Antibody Fv designs against archaeal Alba

The starting design is an antibody Fv that sits on a mostly helical surface of Alba, a DNA/RNA-binding protein from Archaea. All structures and binding effects described here are computed, and none has been measured.

Target sequence: MNYVVACLTFFNTGANEICIKARGRSISRAVDTVELLRRAFLKGLGLKQIKIGTEEITQEEGRKSNVSTIEITVAKTESKCNLFGNF

Starting design: VH: QVQLQQSGAELMKPGASVKISCKSTGYTFTDYYMEWIKQRPGHGLEWIGEIFARFNIINYNEKFKGKATFTADTSSNTAYMQLSSLTFEDSAVYYCARADIDYLDPPIDYWGQGTSVTVSS VL: DIVMTQSPSSLSASLGGRVTITCKASQDVYNYVGWYQHRPGKGPRLLIHYTSTLAPGIPSRFSGGGSGRDYSFNISNLEPEDIATYYCLQNYYPRTFGGGTKLEIK

Modelled complex:
Amino acid sequence: MNYVVACLTFFNTGANEICIKARGRSISRAVDTVELLRRAFLKGLGLKQIKIGTEEITQEEGRKSNVSTIEITVAKTESKCNLFGNF
Amino acid sequence: QVQLQQSGAELMKPGASVKISCKSTGYTFTDYYMEWIKQRPGHGLEWIGEIFARFNIINYNEKFKGKATFTADTSSNTAYMQLSSLTFEDSAVYYCARADIDYLDPPIDYWGQGTSVTVSS
Amino acid sequence: DIVMTQSPSSLSASLGGRVTITCKASQDVYNYVGWYQHRPGKGPRLLIHYTSTLAPGIPSRFSGGGSGRDYSFNISNLEPEDIATYYCLQNYYPRTFGGGTKLEIK
Repeated sequence: MNYVVACLTFFNTGANEICIKARGRSISRAVDTVELLRRAFLKGLGLKQIKIGTEEITQEEGRKSNVSTIEITVAKTESKCNLFGNF
Repeated sequence: QVQLQQSGAELMKPGASVKISCKSTGYTFTDYYMEWIKQRPGHGLEWIGEIFARFNIINYNEKFKGKATFTADTSSNTAYMQLSSLTFEDSAVYYCARADIDYLDPPIDYWGQGTSVTVSS
Repeated sequence: DIVMTQSPSSLSASLGGRVTITCKASQDVYNYVGWYQHRPGKGPRLLIHYTSTLAPGIPSRFSGGGSGRDYSFNISNLEPEDIATYYCLQNYYPRTFGGGTKLEIK
């Protein structure tokens, strides 16, 4: 699945920000997606928040284990600053 | 099979404009960047820019802004590059090629056959 | 823009031999380097991307390496079909090519 196209689809429908969530080995792909978006597609895309954590999961044998998690929030930051304010 | 078929050679006069086409088959046109590359005799390869047709996202090499204009027709899977205000320095072979955005280094993996543009008075 | 300084500009080698081509970037390009073969009368062909990853169908006698600013490309067991001009390309945007290396087989 091409996550870059998925993210672009959300922004193209009018979203101003999205949250990309991943766990375990998918974390690297989530970071790669954000980096490619910012470098090759949406140069004004801001990195609003990164949250890291741990989640407990139940494996196929009923054993429990912990996996790393990440949540990356990216947003368009192409607003013009009003440097003069309200005169 | 992935194929990029470019329009034929063009003989042009200075000051004119030319439009080169690149028709894609064998893959999903809107899932890839389309690249444009210039090769002047003796000058190697030069990246002109790229278009992502699904969302009309365009990156121009700053050197070619105002010279090159990219468009695409997703119904015919065809990308276009227009070169304006032609000069002798625009005489070159022009390639279209696709880049695979599934990779972080989006490699340019398949190329068209090239279109020769000759500008002479 | 990132300048890719490719060396040598031309070289001549024997069948069955080995050649090395280098590219030096004007800044770190994070291994986003590809290598291309351009035979006369044909469009360019991708050989290697991401410094060392062979493109599908490319024989292992082609190889690449490097990091940071310094990248290399090797052809072993040279064949007559290897007569071509070779280019590096950095993809850390904006994309820039090296000046090319014309390979002749003697």

Numbering runs sequentially along each chain, not by an antibody scheme. Binder residues are marked VH or VL, and all others belong to Alba.

On one side of the site, VH Phe52, Arg54, Phe55 and Ile57 in CDR-H2 cover target Val5, Leu8, Thr9, Asn12 and Phe41. VH Tyr33 in CDR-H1 and VH Ile101 in CDR-H3 also meet target Phe41, while VH Tyr33 and Asn59 hydrogen-bond to the backbone of target Ala40. On the other side, CDR-H3 reaches target Asp32, Leu36 and Arg39, and VL Tyr32, Tyr92 and Tyr93 gather around that arginine.

Step 1 is VH Phe52Leu, replacing a ring that rests on target Leu8 and Phe41. The change is predicted to destabilize the complex, so the starting design remains the current lead. Leucine keeps the contact with Phe41 but loses Leu8, and contacts shift elsewhere, including around target Asn2 and Arg39. The smaller side chain probably cannot span both hydrophobic residues.

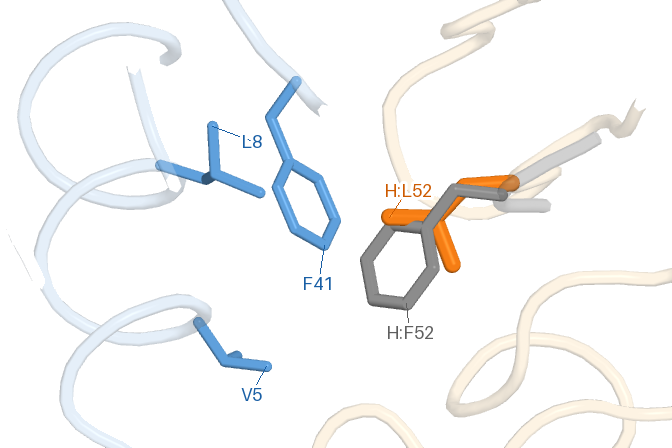
VH Phe52Leu, with the old side chain in gray, the new one in orange and target Val5, Leu8 and Phe41 in blue. Each close-up shows one of several predicted models, with close polar atoms joined by dashes; only those that persist from model to model count as bonds in the text.

Step 2, VH Ile101Glu, changes a side chain lying against target Asn2 and Phe41. It is predicted to destabilize the complex severely and is dropped. The variant has no reliable modelled placement, but a plausible cause is the cost of moving a charge out of water and up against a phenyl ring.

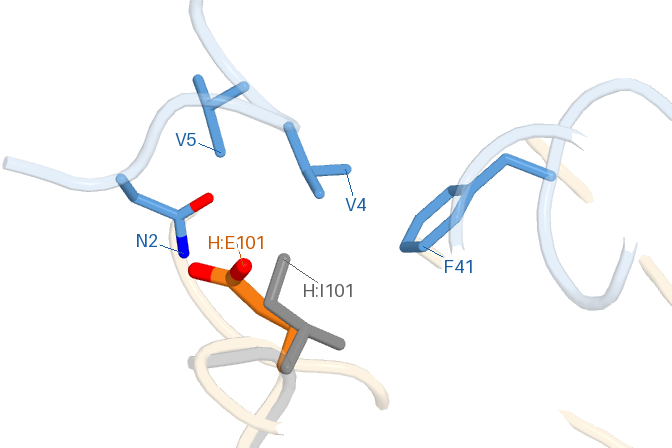
VH Ile101Glu laid onto the earlier pose, with target Asn2, Val4, Val5 and Phe41.

Step 3 is VH Asn59Met/Leu104Asp. The asparagine hydrogen-bonds to the backbone of target Ala40, while the leucine touches target Asp32 and bonds through its own backbone to Arg39. A large destabilization is predicted, and neither change is kept. The new contacts are uncertain. Methionine lacks the amide, and aspartate may be repelled by target Asp32, but the two effects cannot be separated.

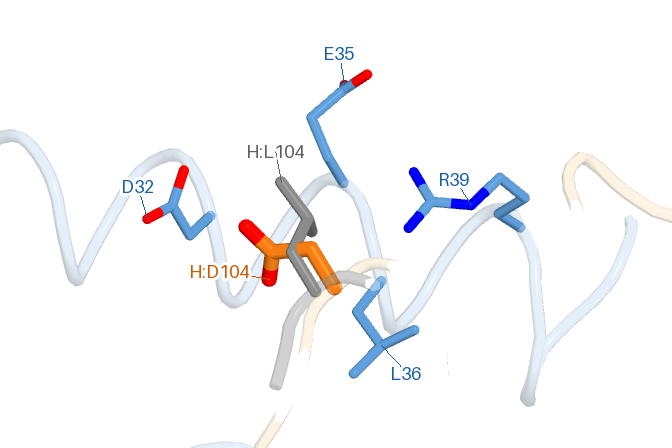
VH Leu104Asp beside target Asp32, Glu35, Leu36 and Arg39.

Step 4, VH Phe52Leu/VL Tyr92Arg, replaces one ring on target Leu8 and Phe41 and another, in CDR-L3, on target Arg39. The pair is predicted to destabilize the complex greatly and is set aside. No dependable structure emerges. Since the leucine alone costs less, the arginine probably adds to the loss, perhaps by placing a positive charge beside target Arg39.

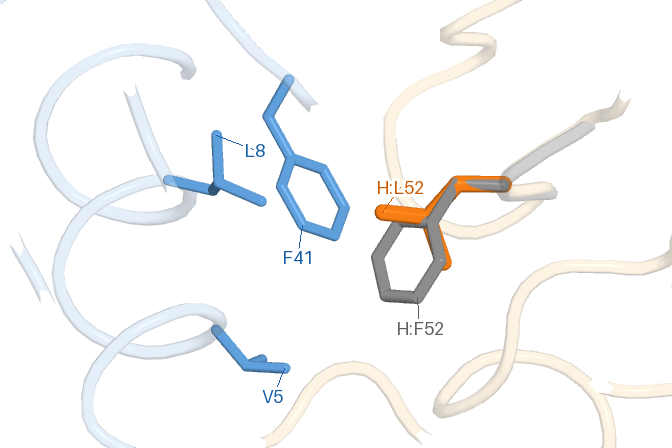
VH Phe52Leu superimposed on the earlier pose, with target Val5, Leu8 and Phe41.

Step 5 makes the single change VH Asn59Asp, at the CDR-H2 amide bonded to the backbone of target Ala40. The prediction is a much less stable complex, and the current lead stands. How the variant sits is unclear. Aspartate is about the size of asparagine but cannot donate a hydrogen bond to a backbone carbonyl, which suggests that a neutral donor matters here.

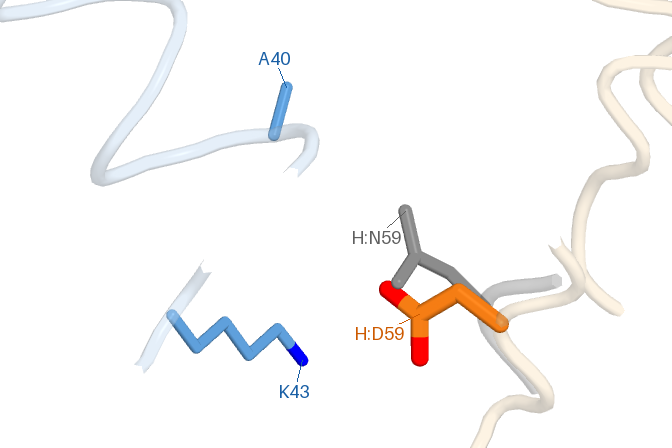
VH Asn59Asp laid onto the earlier pose, near target Ala40 and Lys43.

Step 6 is VH Ile101Leu/VL Asn91Leu. The isoleucine contacts target Asn2 and Phe41, and the CDR-L3 asparagine only grazes target Arg39. Together the changes are predicted to destabilize the complex strongly, and both are discarded. There are no trustworthy new contacts to explain this. The branching of isoleucine may matter, or the polar VL residue may support the loops around it.

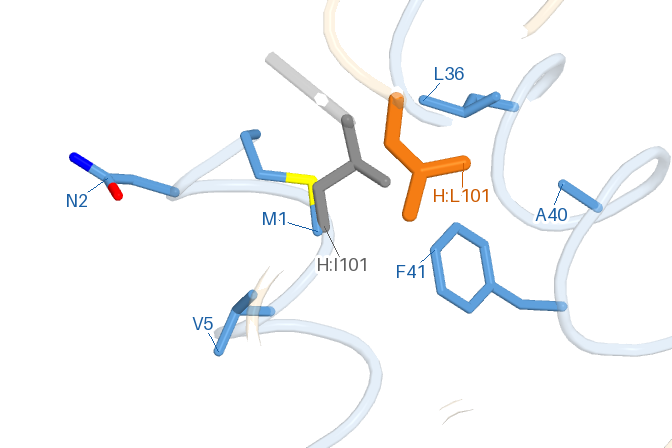
VH Ile101Leu among target Met1, Asn2, Val5, Leu36, Ala40 and Phe41.

Step 7, VH Asp105Glu, lengthens a CDR-H3 side chain in marginal contact with target Arg39. This is predicted to destabilize the complex, so aspartate stays. The charge is unchanged and the variant cannot be placed with confidence, which leaves the loss unexplained.

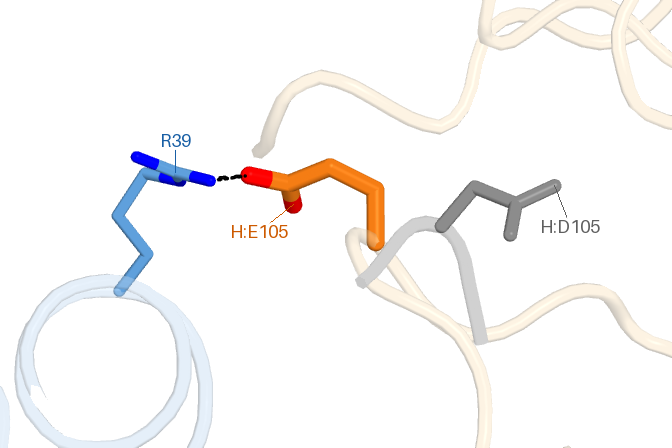
VH Asp105Glu next to target Arg39.

Step 8 is VH Pro106Tyr, at a CDR-H3 position resting on target Leu36. The change is predicted to stabilize the complex, and the variant becomes the current lead. Tyrosine retains Leu36 and also reaches target Ala40, which VL Tyr93 gives up. Elsewhere, VH Ile101 gains target Val4, VH Asn59 hydrogen-bonds to target Lys43, and the VL Tyr92 backbone bonds to target Arg39. The broad ring probably covers this nonpolar patch of helix more fully than proline does.

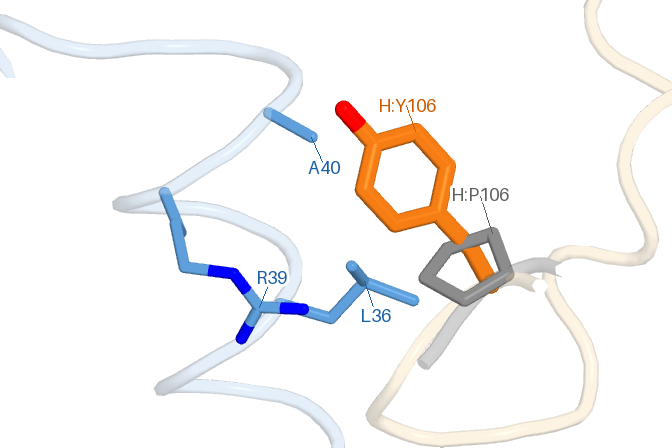
VH Pro106Tyr with target Leu36, Arg39 and Ala40.

Step 9, VH Leu104Pro, alters the residue that touches target Asp32 and offers its backbone to Arg39. A more stable complex is predicted, and the proline joins VH Tyr106 in the current lead. Both interactions persist, so contacts alone do not account for the gain. Proline may stiffen CDR-H3 in a shape suited to the target.

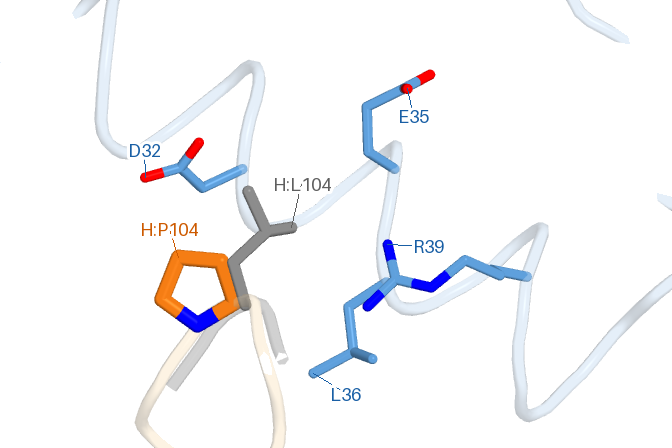
VH Leu104Pro beside target Asp32, Glu35, Leu36 and Arg39.

Step 10 is VH Phe55Gln, replacing a ring that lies along target Leu8, Thr9 and Asn12. It is predicted to destabilize the complex sharply and is not retained. The resulting arrangement is uncertain. Although two of those neighbours are polar, a flexible amide probably cannot replace the flat hydrophobic surface that phenylalanine lays on the helix.

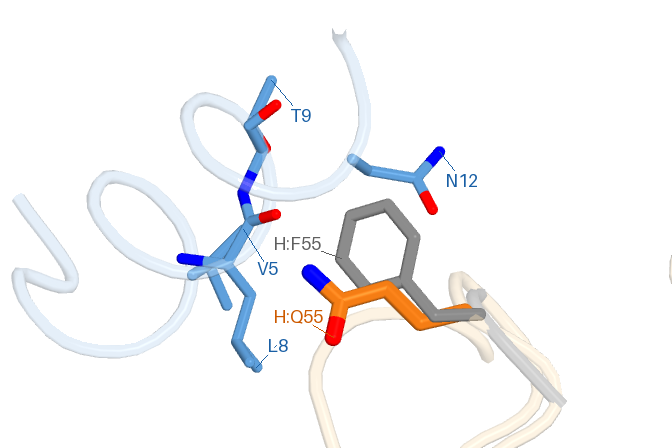
VH Phe55Gln overlaid on the earlier pose, with target Val5, Leu8, Thr9 and Asn12.

Step 11 is VH Asn59Gln/Asp102Thr. In the current lead, the asparagine hydrogen-bonds to target Lys43 and the Ala40 backbone, and the CDR-H3 aspartate forms a salt bridge with target Arg29. The pair is predicted to stabilize the complex, and both changes are carried forward. Glutamine bonds instead to the backbone of target Phe41, threonine trades the salt bridge for contact with target Asn2, and VL Tyr93 loses a hydrogen bond to target Lys43. The longer amide may reach the backbone more comfortably, or threonine may fit its surroundings better, but neither is tested alone.

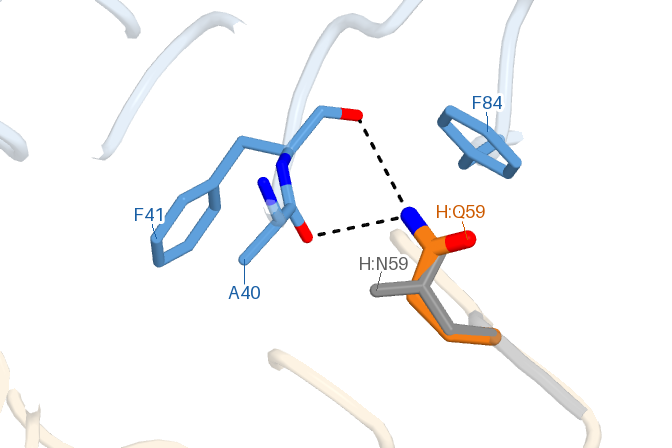
VH Asn59Gln, with the old binder laid onto the new pose, near target Ala40, Phe41 and Phe84.

Step 12, VH Ile101Thr, changes a residue that now touches target Asn2, Val4 and Phe41. The complex is predicted to be far less stable, and isoleucine is kept. No firm picture of the new contacts is available. Threonine branches like isoleucine but is shorter and polar, so branching alone seems insufficient without the hydrophobic bulk.

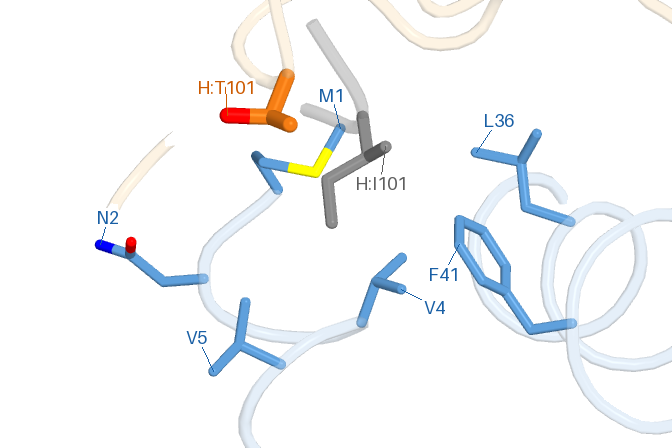
VH Ile101Thr among target Met1, Asn2, Val4, Val5, Leu36 and Phe41.

Step 13 is VH Arg54Ser/VL Tyr32Pro. The arginine leans on target Val5, and the CDR-L1 tyrosine on target Arg39. These changes are predicted to destabilize the complex heavily and are left behind. The variant's position on Alba is unresolved. Both replacements offer less surface, and proline could also distort CDR-L1, so either might be responsible.

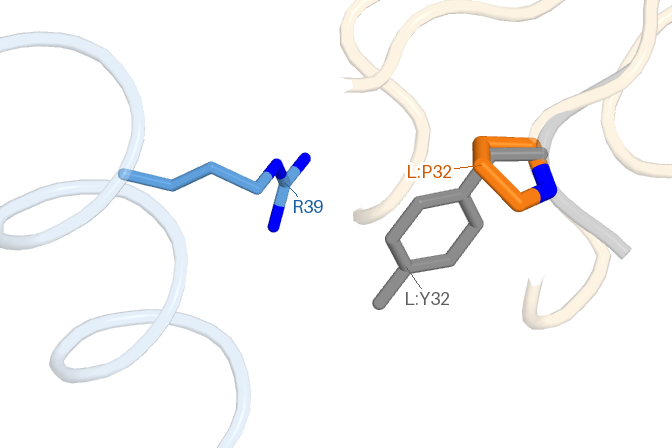
VL Tyr32Pro laid onto the earlier pose, beside target Arg39.

Step 14, VH Arg54Gln/VL Tyr93Asp, changes the same arginine on target Val5 along with a CDR-L3 tyrosine that now covers target Arg39, Ala40 and Lys43. Destabilization is predicted, and the current lead is unchanged. Glutamine only brushes target Val5 and Thr9. Aspartate keeps Arg39 and forms a salt bridge with Lys43 but loses Ala40, while VH Phe52 comes away from target Leu8. The new charge pair apparently does not repay the lost packing.

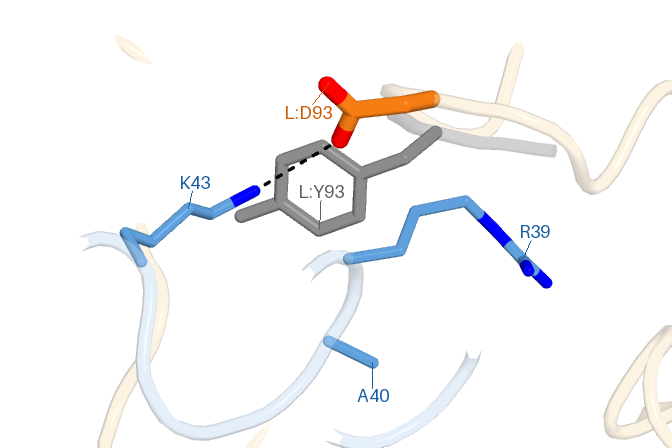
VL Tyr93Asp with target Arg39, Ala40 and Lys43.

Step 15 is VH Tyr106Ile, replacing the ring over target Leu36 and Ala40. It is predicted to destabilize the complex by a large margin, so tyrosine remains. Isoleucine holds only Leu36. In addition, VH Ile101 loses target Val4, VH Thr102 loses target Asn2, and contact with target Val5 passes from VH Phe52 to VH Phe55. Like the original proline, isoleucine misses Ala40, suggesting that this position needs reach as well as hydrophobicity.

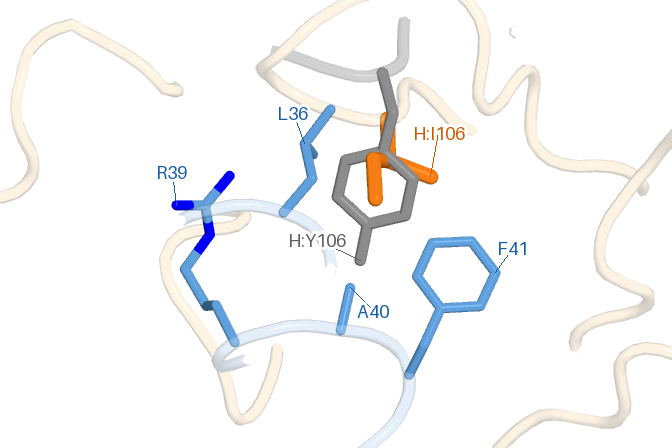
VH Tyr106Ile with target Leu36, Arg39, Ala40 and Phe41.

The best design overall is the one from step 11, carrying VH Asn59Gln/Asp102Thr/Leu104Pro/Pro106Tyr with VL unchanged. Its interface is modelled with confidence, and its complex is predicted to be far more stable than the starting one.

Final design: VH: QVQLQQSGAELMKPGASVKISCKSTGYTFTDYYMEWIKQRPGHGLEWIGEIFARFNIIQYNEKFKGKATFTADTSSNTAYMQLSSLTFEDSAVYYCARADITYPDYPIDYWGQGTSVTVSS VL: DIVMTQSPSSLSASLGGRVTITCKASQDVYNYVGWYQHRPGKGPRLLIHYTSTLAPGIPSRFSGGGSGRDYSFNISNLEPEDIATYYCLQNYYPRTFGGGTKLEIK

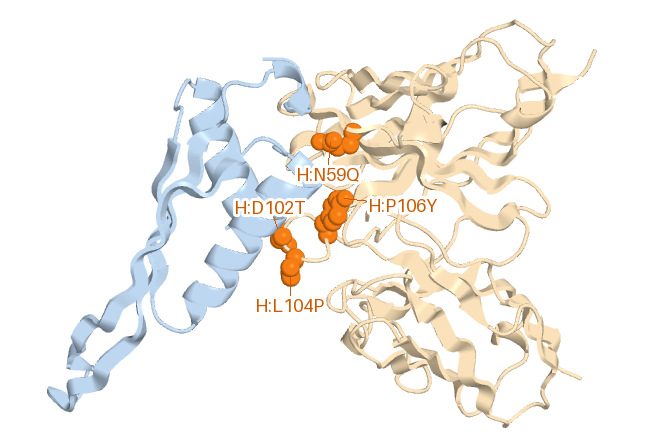
The final complex, with Alba in pale blue, the Fv in pale orange and the side chains that differ from the start as orange spheres.

Against this face of Alba, the predictions favor close hydrophobic cover of target Val5, Leu8 and Phe41, with phenylalanines at VH 52 and 55 and isoleucine at VH 101. VH Tyr33 and Ile57 share that surface, though neither is varied. Over target Leu36 and Ala40, tyrosine at VH 106 is preferred to proline or isoleucine. The predictions also favor proline at VH 104, with its backbone bonded to target Arg39, and a neutral amide at VH 59 that reaches the target backbone, best as glutamine paired with VH Thr102.

They disfavor smaller replacements for the VH aromatic rings, polar or charged residues at VH 101, an acid at VH 59 and a longer acid at VH 105. They also favor keeping VH Arg54 on target Val5 and VL Tyr32, Tyr92 and Tyr93 around target Arg39, even where a replacement offers a salt bridge, although that evidence comes only from paired changes.